The starting design is an antibody Fv modelled against a patch of strands and loops on MraZ, a transcriptional regulator from Bacillota. Every structure and outcome here comes from computation, and none from measurement.

The target sequence is: MFFGEYRHNMDTKGRLSIPSKMRNQCGSLVYVTRGNEGCLNVYNEEGWNAYYQGLAQLSQRKKEARKFLRLVQSKTHDIEFDKTGRINIPADLRSLAGLEKECVIIGVGDHMEIWNQQKWESYYEENDADFDELSEMLEEE

The starting design is: VH: QVQLQESGAGLVKPSETLSLTCGVAGGSISLYYYSWIRQPPGKGLEWIGEIDNSGNTNYNPSLKSRVTISVDTSKSQFSLKLSSVTAADTAVYYCARLDFNEDATGVMDYWGQGTLVTVSS VL: DIQMTQSPSILSASVGDRVTITCRASQSIYYNVAWYQQKPGKAPTLVIYDADDLHSGVPSRFSGTESGTEFTLTISSLQPDDFATYYCQQAFSSISTFGQGTKLEIK

Backbone model:
Amino acid sequence: MFFGEYRHNMDTKGRLSIPSKMRNQCGSLVYVTRGNEGCLNVYNEEGWNAYYQGLAQLSQRKKEARKFLRLVQSKTHDIEFDKTGRINIPADLRSLAGLEKECVIIGVGDHMEIWNQQKWESYYEENDADFDELSEMLEEE
Amino acid sequence: QVQLQESGAGLVKPSETLSLTCGVAGGSISLYYYSWIRQPPGKGLEWIGEIDNSGNTNYNPSLKSRVTISVDTSKSQFSLKLSSVTAADTAVYYCARLDFNEDATGVMDYWGQGTLVTVSS
Amino acid sequence: DIQMTQSPSILSASVGDRVTITCRASQSIYYNVAWYQQKPGKAPTLVIYDADDLHSGVPSRFSGTESGTEFTLTISSLQPDDFATYYCQQAFSSISTFGQGTKLEIK
């Protein structure tokens, strides 16, 4: 289970070190794909299999399901860790997520997310005050 | 400036253990990774193994049953032991420092001069 | 093990020539390639790291490229000091490997 917030810098070659607490829950590779709100989703094998099973259940007869599957799957990469625990993030994914030198890696339960640091800080600040309202809204359903 | 120097016996009898020491000057040995590389006469480079700054080792799979790399921080030295040697182990043996820059880990920026070890009966 | 296949084994060239040495990895290793120069009777010296970054003190006529699993070392105008043996090395995995070497000889 992935949780917490870690600040790491990406190098000029697009390599980002994954925190050891998170990496220790991974095998030799991770699956990286586009996430919501302009982040990247990073899955270990177990989390990816669960996510993929959910995608496979979408009806491909529906136009919106096909559109979503294409947008996600065409940008999904399986990426091996190097000997120092870094992953090389492909340029297309770095551009999609607006990644720069300063990155934030967060855990969201079954996967990790990689954010541009300033984008994450803006997202958190903008939504932090809504915590109690969001908690109450979700409980009422 | 870091300097590395190999030392040890230049002649080893078959079936015995080859033992070499690399002295490290000009820096803290415990902050870096170190490697042993060998080169049979007239042939290419062969990576033997490495030791990281926590003492963990990685060895060439073809040699791993016979190789031990260790570090002695109090003497600023690291060592190679290769057991059960044959004539095929005759080579120039190099020690090298691995770049401590995380972006270039595994790159050998400083090499020792090399020492010839001959395995002969 | 990640294999590094280096070619050619021997390259004959003249001073002033542009030469290229190639190394191919058996899998994706991204930028984790180094190039070393070795003169007879001497230890290897680092030329290029991270596939295309020039080591300090190396002349600018040396350059490296990466394209997928193919890596090159190029000397744009060969000098007498450049006749040597060149090795590529992958440093991606915990088991490091060298190419077989390319001997660059005077024609």
């Amino acid at each position: 289970m992935f949780f917490g917030e870690y600040r790491h810098n990406m190098d000029t070659k697009g390599r980002l070190s994954i925190p050891s607490k998170m990496r220790n829950q991974c095998g030799s590779l991770v699956y990286v794909t586009r996430g919501n709100e302009g982040c990247l989703n990073v899955y270990n094998e177990e989390g990816w299999n669960a996510y993929y099973q959910g995608l496979a259940q979408l009806s491909q007869r529906k136009k919106e399901a096909r559109k979503f599957l294409r947008l996600v799957q065409s940008k999904t990469h399986d990426i091996e860790f190097d000997k120092t625990g870094r992953i090389n993030i492909p340029a297309d994914l770095r551009s999609l997520a607006g990644l720069e030198k300063e990155c934030v890696i967060i855990g969201v339960g079954d996967h990790m997310e990689i954010w541009n640091q300033q984008k994450w800080e803006s997202y958190y600040e903008e939504n932090d005050a809504d915590f109690d309202e969001l908690s109450e809204m979700l409980e009422e359903e | 400036q870091v300097q590395l120097q190999e030392s040890g016996a230049g002649l080893v009898k078959p079936s015995e253990t080859l033992s070499l020491t690399c002295g490290v000057a000009g820096g803290s040995i415990s902050l870096y990774y170190y490697s042993w590389i060998r080169q049979p006469p007239g042939k290419g480079l062969e990576w033997i193994g490495e030791i990281d700054n926590s003492g963990n080792t990685n060895y060439n799979p073809s040699l791993k049953s016979r190789v031990t790399i260790s570090v002695d921080t109090s003497k600023s030295q690291f060592s190679l032991k290769l057991s059960s040697v044959t004539a095929a182990d005759t080579a120039v043996y190099y020690c090298a420092r691995l770049d401590f820059n995380e972006d270039a880990t595994g790159v050998m920026d400083y090499w020792g001069q090399g020492t010839l070890v001959t395995v002969s009966s | 093990d990640i294999q590094m296949t280096q070619s050619p084994s021997i390259l004959s060239a003249s001073v002033g020539d542009r030469v290229t040495i190639t190394c191919r990895a058996s899998q994706s290793i991204y930028y984790n390639v180094a190039w070393y120069q070795q003169k007879p009777g001497k230890a290897p010296t680092l030329v290029i790291y991270d596939a295309d970054d020039l080591h300090s003190g190396v002349p600018s006529r040396f350059s490296g490229t990466e394209s997928g699993t193919e890596f090159t070392l190029t000397i744009s105008s060969l000098q007498p000091d450049d006749f040597a043996t060149y090795y590529c090395q992958q440093a991606f995995s915990s088991i490091s490997t060298f190419g077989q070497g390319t001997k660059l000889e005077i024609k």

Numbering runs sequentially along each chain, and binder residues are marked VH or VL. The VL domain makes much of the contact. In CDR-L2, VL D50 forms a salt bridge with target R15, while VL D52 and D53 pair with target K13. In CDR-L1, VL Q27 and N32 hydrogen-bond to target E80 and R15, respectively, and VL Y30 and Y31 rest against target N88 and K13. In CDR-L3, VL F92 lies across target E80, F81 and D82, with its backbone bonded to that of target K83.

From CDR-H2, VH E50 forms a salt bridge with the same lysine. In CDR-H3, VH E102 and D103 make backbone hydrogen bonds to target R86 and R15, and VH T105 leans on target T84. VH D103 also sits near the like-charged target D11. This design is the first template, and any variant that improves on the template replaces it.

The VH Y34W and VH E102D variant shows essentially unchanged predicted binding. VH position 34, in CDR-H1, makes no lasting target contact with either ring. The shorter acid at VH 102 keeps the backbone bond to target R86, and VH T105 gains a hydrogen bond to that arginine without evident benefit. Neither mutation is kept.

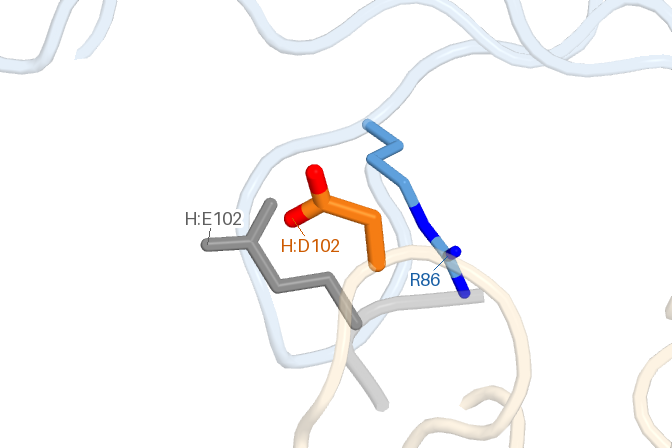
VH E102D is shown near target R86, with the old side chain in gray, the new one in orange and the target in blue. Throughout, dashed lines are the polar contacts of just the one model drawn; only those that persist from model to model count as bonds in the text.

Bearing VL N32Y, the binder is predicted to bind far less strongly. The asparagine hydrogen-bonds to target R15, whereas with tyrosine the Fv cannot be placed reliably on the target. This CDR-L1 site may lack room for a large ring, and the template stands.

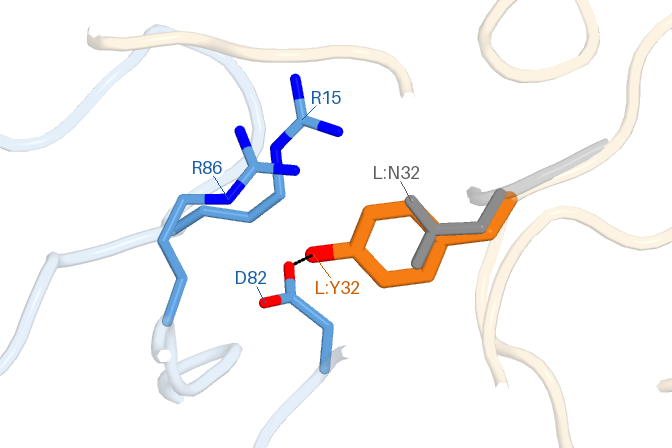
VL N32Y is shown with target R15, D82 and R86.

Compared with the template, the VH T105G variant is judged about equivalent in modelled binding. Threonine rests on target T84, while glycine only grazes target T84 and R86. The threonine side chain therefore seems to contribute little, but removing it brings no advantage, and it stays.

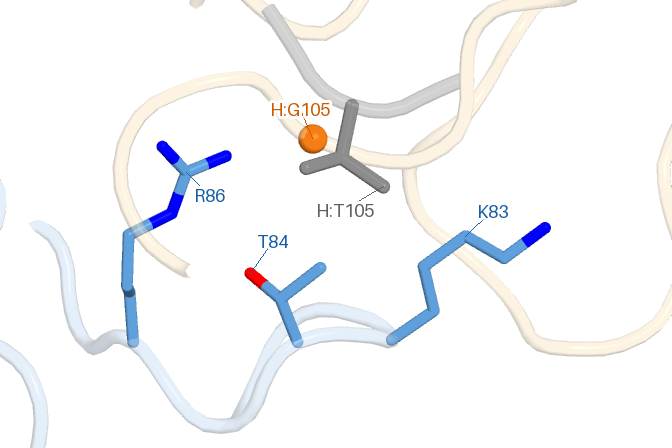
VH T105G is shown with target K83, T84 and R86.

For VH G106W with VL Y31D, the prediction is strongly unfavorable. In the template, VH G106 of CDR-H3 brushes target K83 and VL Y31 lies against target K13; the variant has no dependable pose. An acid beside a lysine looks attractive, but it gives up the ring's packing surface, and tryptophan adds considerable bulk to the VH loop. Either could be responsible, and both are dropped.

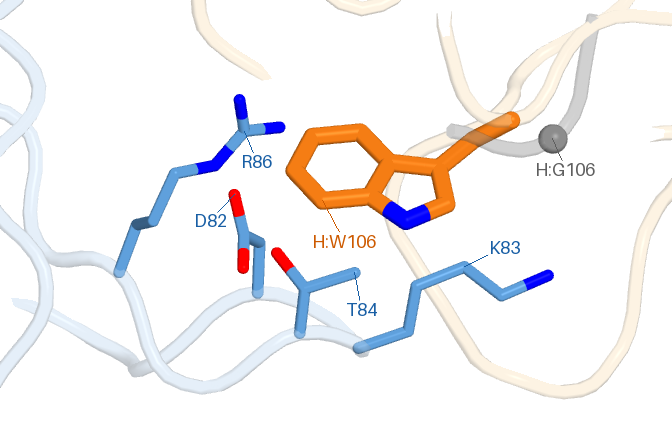
VH G106W, laid onto the template's pose, is shown with target D82, K83, T84 and R86.

The VH E50W and VL Y30S variant shows greatly reduced predicted binding and is set aside. Tryptophan cannot reproduce the salt bridge from VH E50 to target K83, and serine offers much less surface than VL Y30 presents to target N88. No convincing pose emerges, and the effects of the mutations cannot be separated.

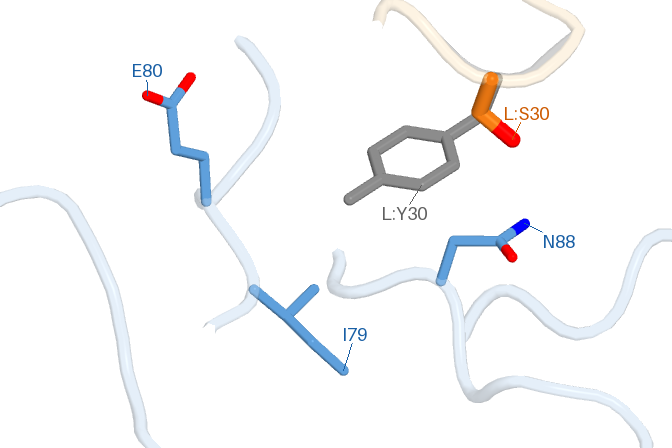
VL Y30S, laid onto the template's pose, is shown with target I79, E80 and N88.

With VH Y33W and VL Q27H, the binder is expected to bind more strongly. In CDR-H1, VH Y33 has no persistent contact, but the larger tryptophan reaches target K83. Histidine at VL 27 preserves the hydrogen bond to target E80. An indole suits the long hydrocarbon stem of lysine, which makes the new packing a plausible cause, although neither mutation is tested alone. Both enter the template.

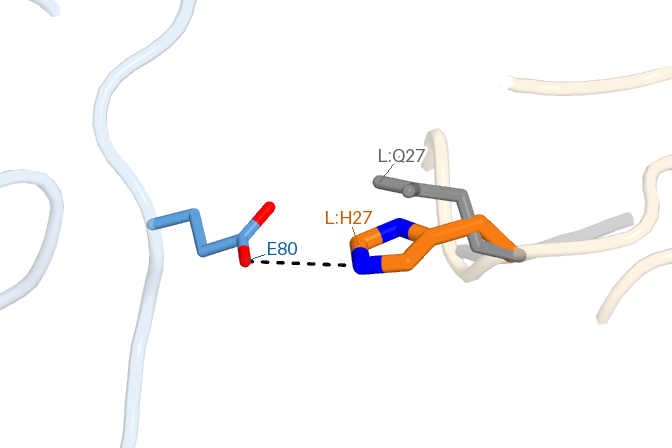
VL Q27H is shown with target E80.

Against this new template, the VH E102D and VL F92R variant is judged far worse in predicted binding and is discarded. VH E102 now only skims target D11 and R86, whereas VL F92 still covers target E80 to D82. The variant finds no reliable placement. Because VH E102D was tolerated in an earlier pair, suspicion falls on the loss of the phenyl ring, even though arginine might seem a good match for the nearby acids.

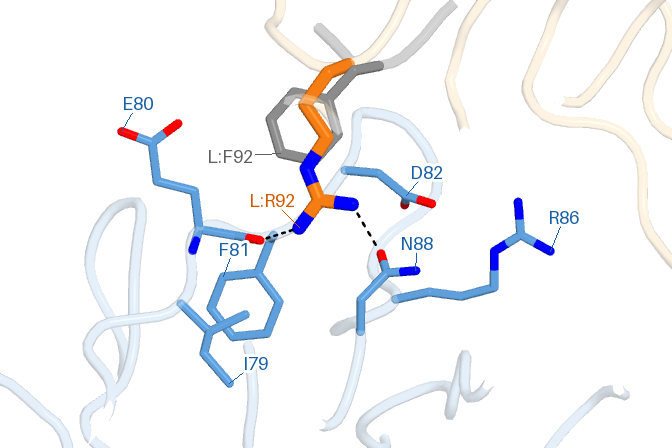
VL F92R is shown with target I79, E80, F81, D82, R86 and N88.

For VL A91Y, the prediction is favorable. At this CDR-L3 position, alanine and tyrosine alike make only glancing contact with target K83. Elsewhere, VH T105 regains packing against target T84, and VH A104 loses a backbone bond to target R86. These contacts do not clearly explain the gain, though the ring may help to position neighboring loops. VL Y91 is carried forward.

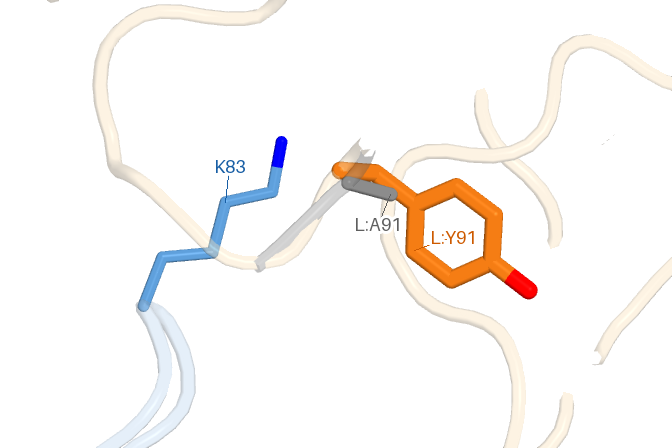
VL A91Y is shown with target K83.

The VH W33D and VL S93D variant shows sharply reduced binding in the prediction, with no trustworthy pose. VH W33 lies against target K83 in the template, and VL S93 of CDR-L3 just reaches it. Adding acids around this lysine apparently does not make up for what is lost, which may include the indole packing. The template is unchanged.

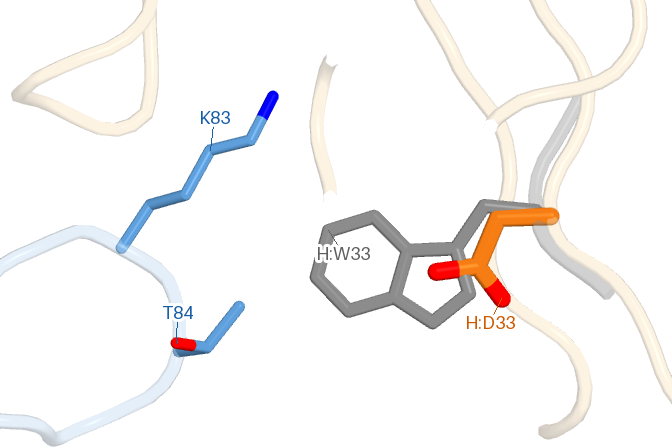
VH W33D, laid onto the template's pose, is shown with target K83 and T84.

Carrying VL D53S and VL F92L, the binder is predicted to bind much more weakly. Serine removes the charge that pairs with target K13, and leucine lacks the flat face that spans target E80 to D82. The variant's placement is too uncertain to show which loss matters more, and neither mutation is retained.

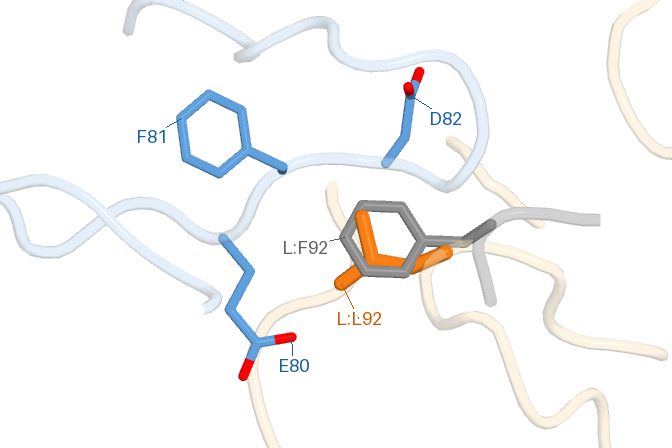
VL F92L is shown with target E80, F81 and D82.

Set against the template, the VL D53L and VL Y91H variant is judged worse in computed binding. Leucine reduces the salt bridge with target K13 to a light touch, and histidine, like tyrosine, hardly meets target K83. The bonds from VH D103 to target R86 and from VL N32 to target R15 also disappear. VL D50 picks up a salt bridge to target K13, perhaps softening the loss, but the template stays.

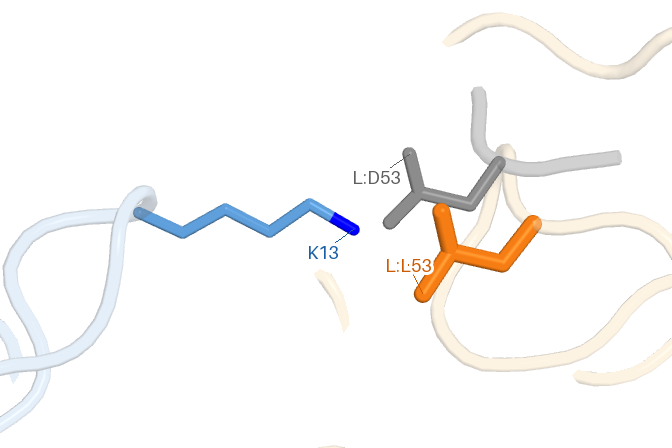
VL D53L is shown with target K13.

For VH D103P with VH G106P, the computed effect is favorable. VH P103 has no stable target contact, so the aspartate's backbone bonds to target R15 and R86 go, but so does its negative charge near target D11. VH P106 settles against target K83 and T84, where glycine scarcely reached the lysine. Along CDR-H3, VH F100 takes over from VH T105 against target T84, and VH A104 recovers its backbone bond to target R86. Less repulsion, added packing and a stiffer loop could all contribute. Both prolines join the template.

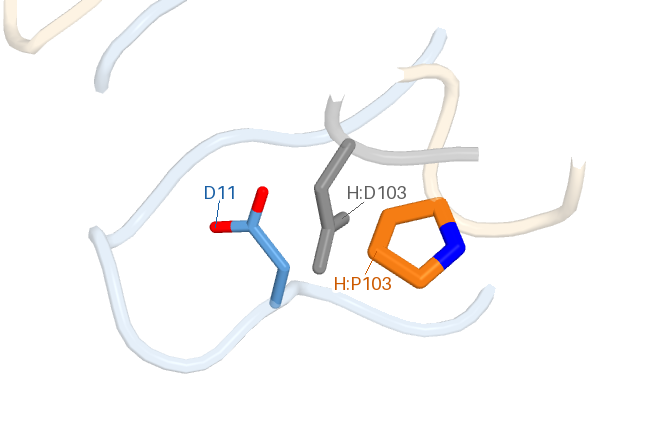
VH D103P is shown with target D11, with the previous binder laid onto the new pose.

The VH T105G and VL N32Y variant shows far poorer predicted binding and is not kept. VH position 105 remains at the edge of target R86 with either residue. VL N32, which now hydrogen-bonds to target R86, gives way to a tyrosine that presses against target R15, D82 and N88 and bonds to the latter pair. Meanwhile, VH F100 leaves target T84, and the bonds from VH A104 to target R86 and from VL H27 to target E80 break. Given the earlier single mutations, tyrosine is the likelier cause, gaining local contacts at the expense of the wider fit.

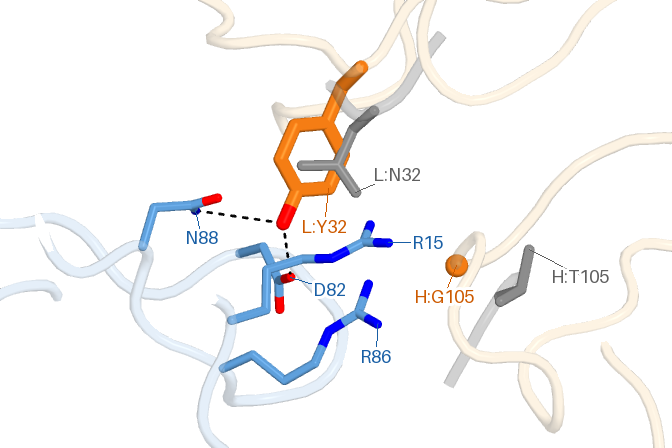
VL N32Y and VH T105G are shown with target R15, D82, R86 and N88.

Bearing VL S93E, the binder is expected to bind far less strongly. Glutamate, like serine, only brushes target K83 and forms no salt bridge. VL H27 loses its bond to target E80, and VL F92 slips off target F81. An acid here may disturb the fit along this partly acidic stretch, which would also agree with the variant containing VL S93D. Serine stays.

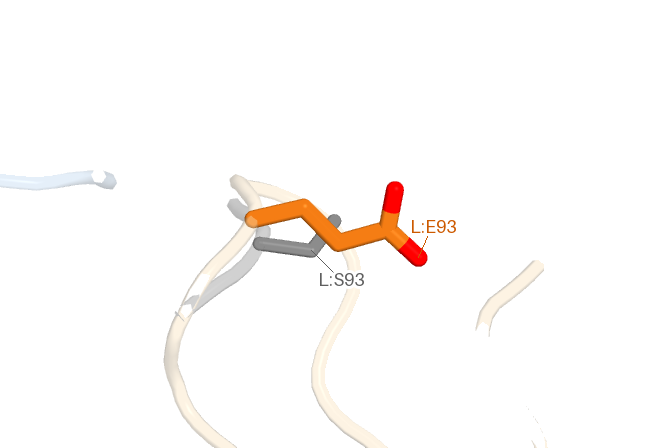
VL S93E is shown with no target residue close enough to be drawn.

Weighed against the template, the VH N53Q variant is judged about the same in predicted binding. Neither amide makes a sustained target contact from this CDR-H2 position, so the extra length seems to matter little. The mutation is not adopted.

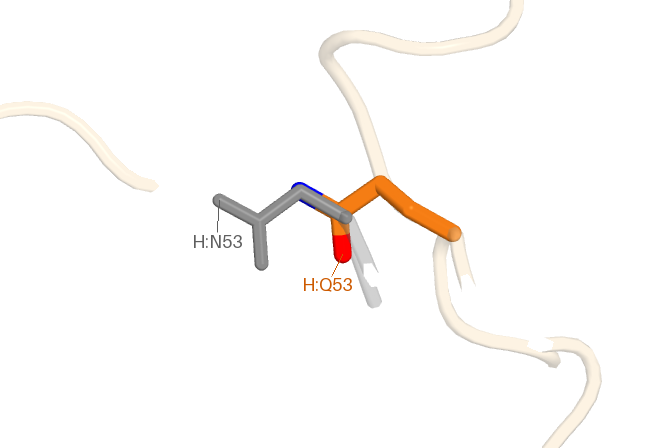
VH N53Q is shown with no target residue near enough to appear.

For VH A104L with VL F92Y, the prediction is strongly unfavorable. Leucine keeps the backbone bond to target R86, but its packing shifts from target T84 to that arginine. Tyrosine retains the backbone bond to target K83 and adds a hydrogen bond to the backbone of target E80, yet loses contact with target F81. VL H27 also lets go of target E80. Either enlargement could upset a close fit, and both are rejected.

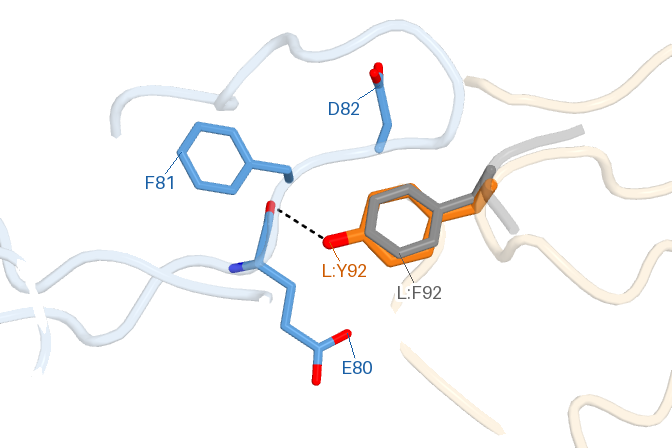
VL F92Y is shown with target E80, F81 and D82.

The VL D50Q and VL Y91D variant shows greatly reduced modelled binding. Glutamine still touches and hydrogen-bonds to target R15, but cannot form the salt bridge. Aspartate at VL 91 remains marginal to target K83 and removes a ring that helped earlier. Both changes may be costly, and the template stands.

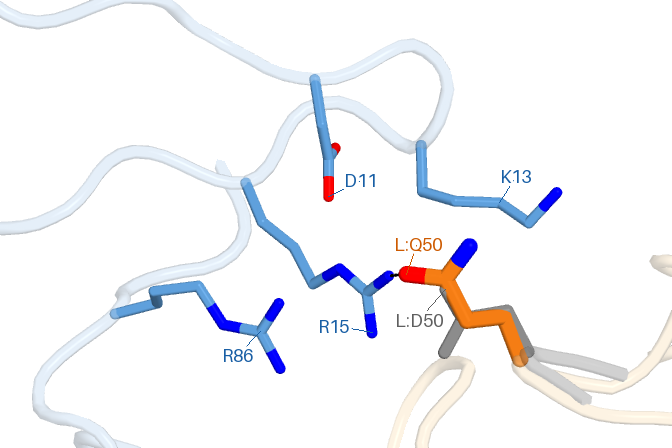
VL D50Q is shown with target D11, K13, R15 and R86.

The best design overall carries VH Y33W, D103P and G106P together with VL Q27H and A91Y. Its predicted binding is far better than that of the starting design, although confidence in the modelled interface is only moderate.

Its sequence is: VH: QVQLQESGAGLVKPSETLSLTCGVAGGSISLYWYSWIRQPPGKGLEWIGEIDNSGNTNYNPSLKSRVTISVDTSKSQFSLKLSSVTAADTAVYYCARLDFNEPATPVMDYWGQGTLVTVSS VL: DIQMTQSPSILSASVGDRVTITCRASHSIYYNVAWYQQKPGKAPTLVIYDADDLHSGVPSRFSGTESGTEFTLTISSLQPDDFATYYCQQYFSSISTFGQGTKLEIK

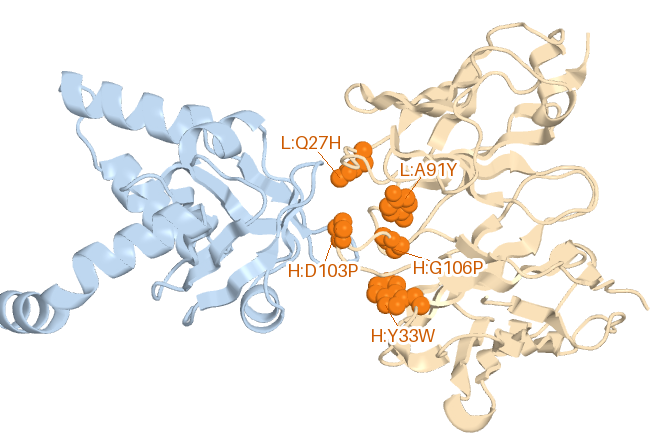
The whole final complex is shown with the target in pale blue, the binder in pale orange and the side chains that differ from the start as orange spheres.

Against this target, the predictions favor acids placed where they pair directly with basic residues: VH E50 with target K83, VL D50 with target R15, and VL D52 and D53 with target K13. They favor aromatic packing from VL F92 across target E80 to D82, backed by its main-chain bond to target K83, and from VL Y30 and Y31 against target N88 and K13. Hydrogen bonds come from a compact amide at VL 32 to target R86 and from VL H27 to target E80.

In CDR-H3, the preferred arrangement has prolines at VH 103 and 106, with nonpolar VH F100, A104 and P106 gathered around target T84 and the VH A104 backbone bonded to target R86. Tyrosine at VL 91 helps despite little direct contact. Tryptophan at VH 33 is less firmly supported, since it arrives in a pair and is not among the final design's main contacts.

The predictions argue against a bulky ring at VL 32 and an acid at VL 93. Variants that replace VL F92 or remove a salt-bridging acid also fare poorly, though each carries a second mutation. Above all, they disfavor gaining a local contact at the cost of those already holding the interface together.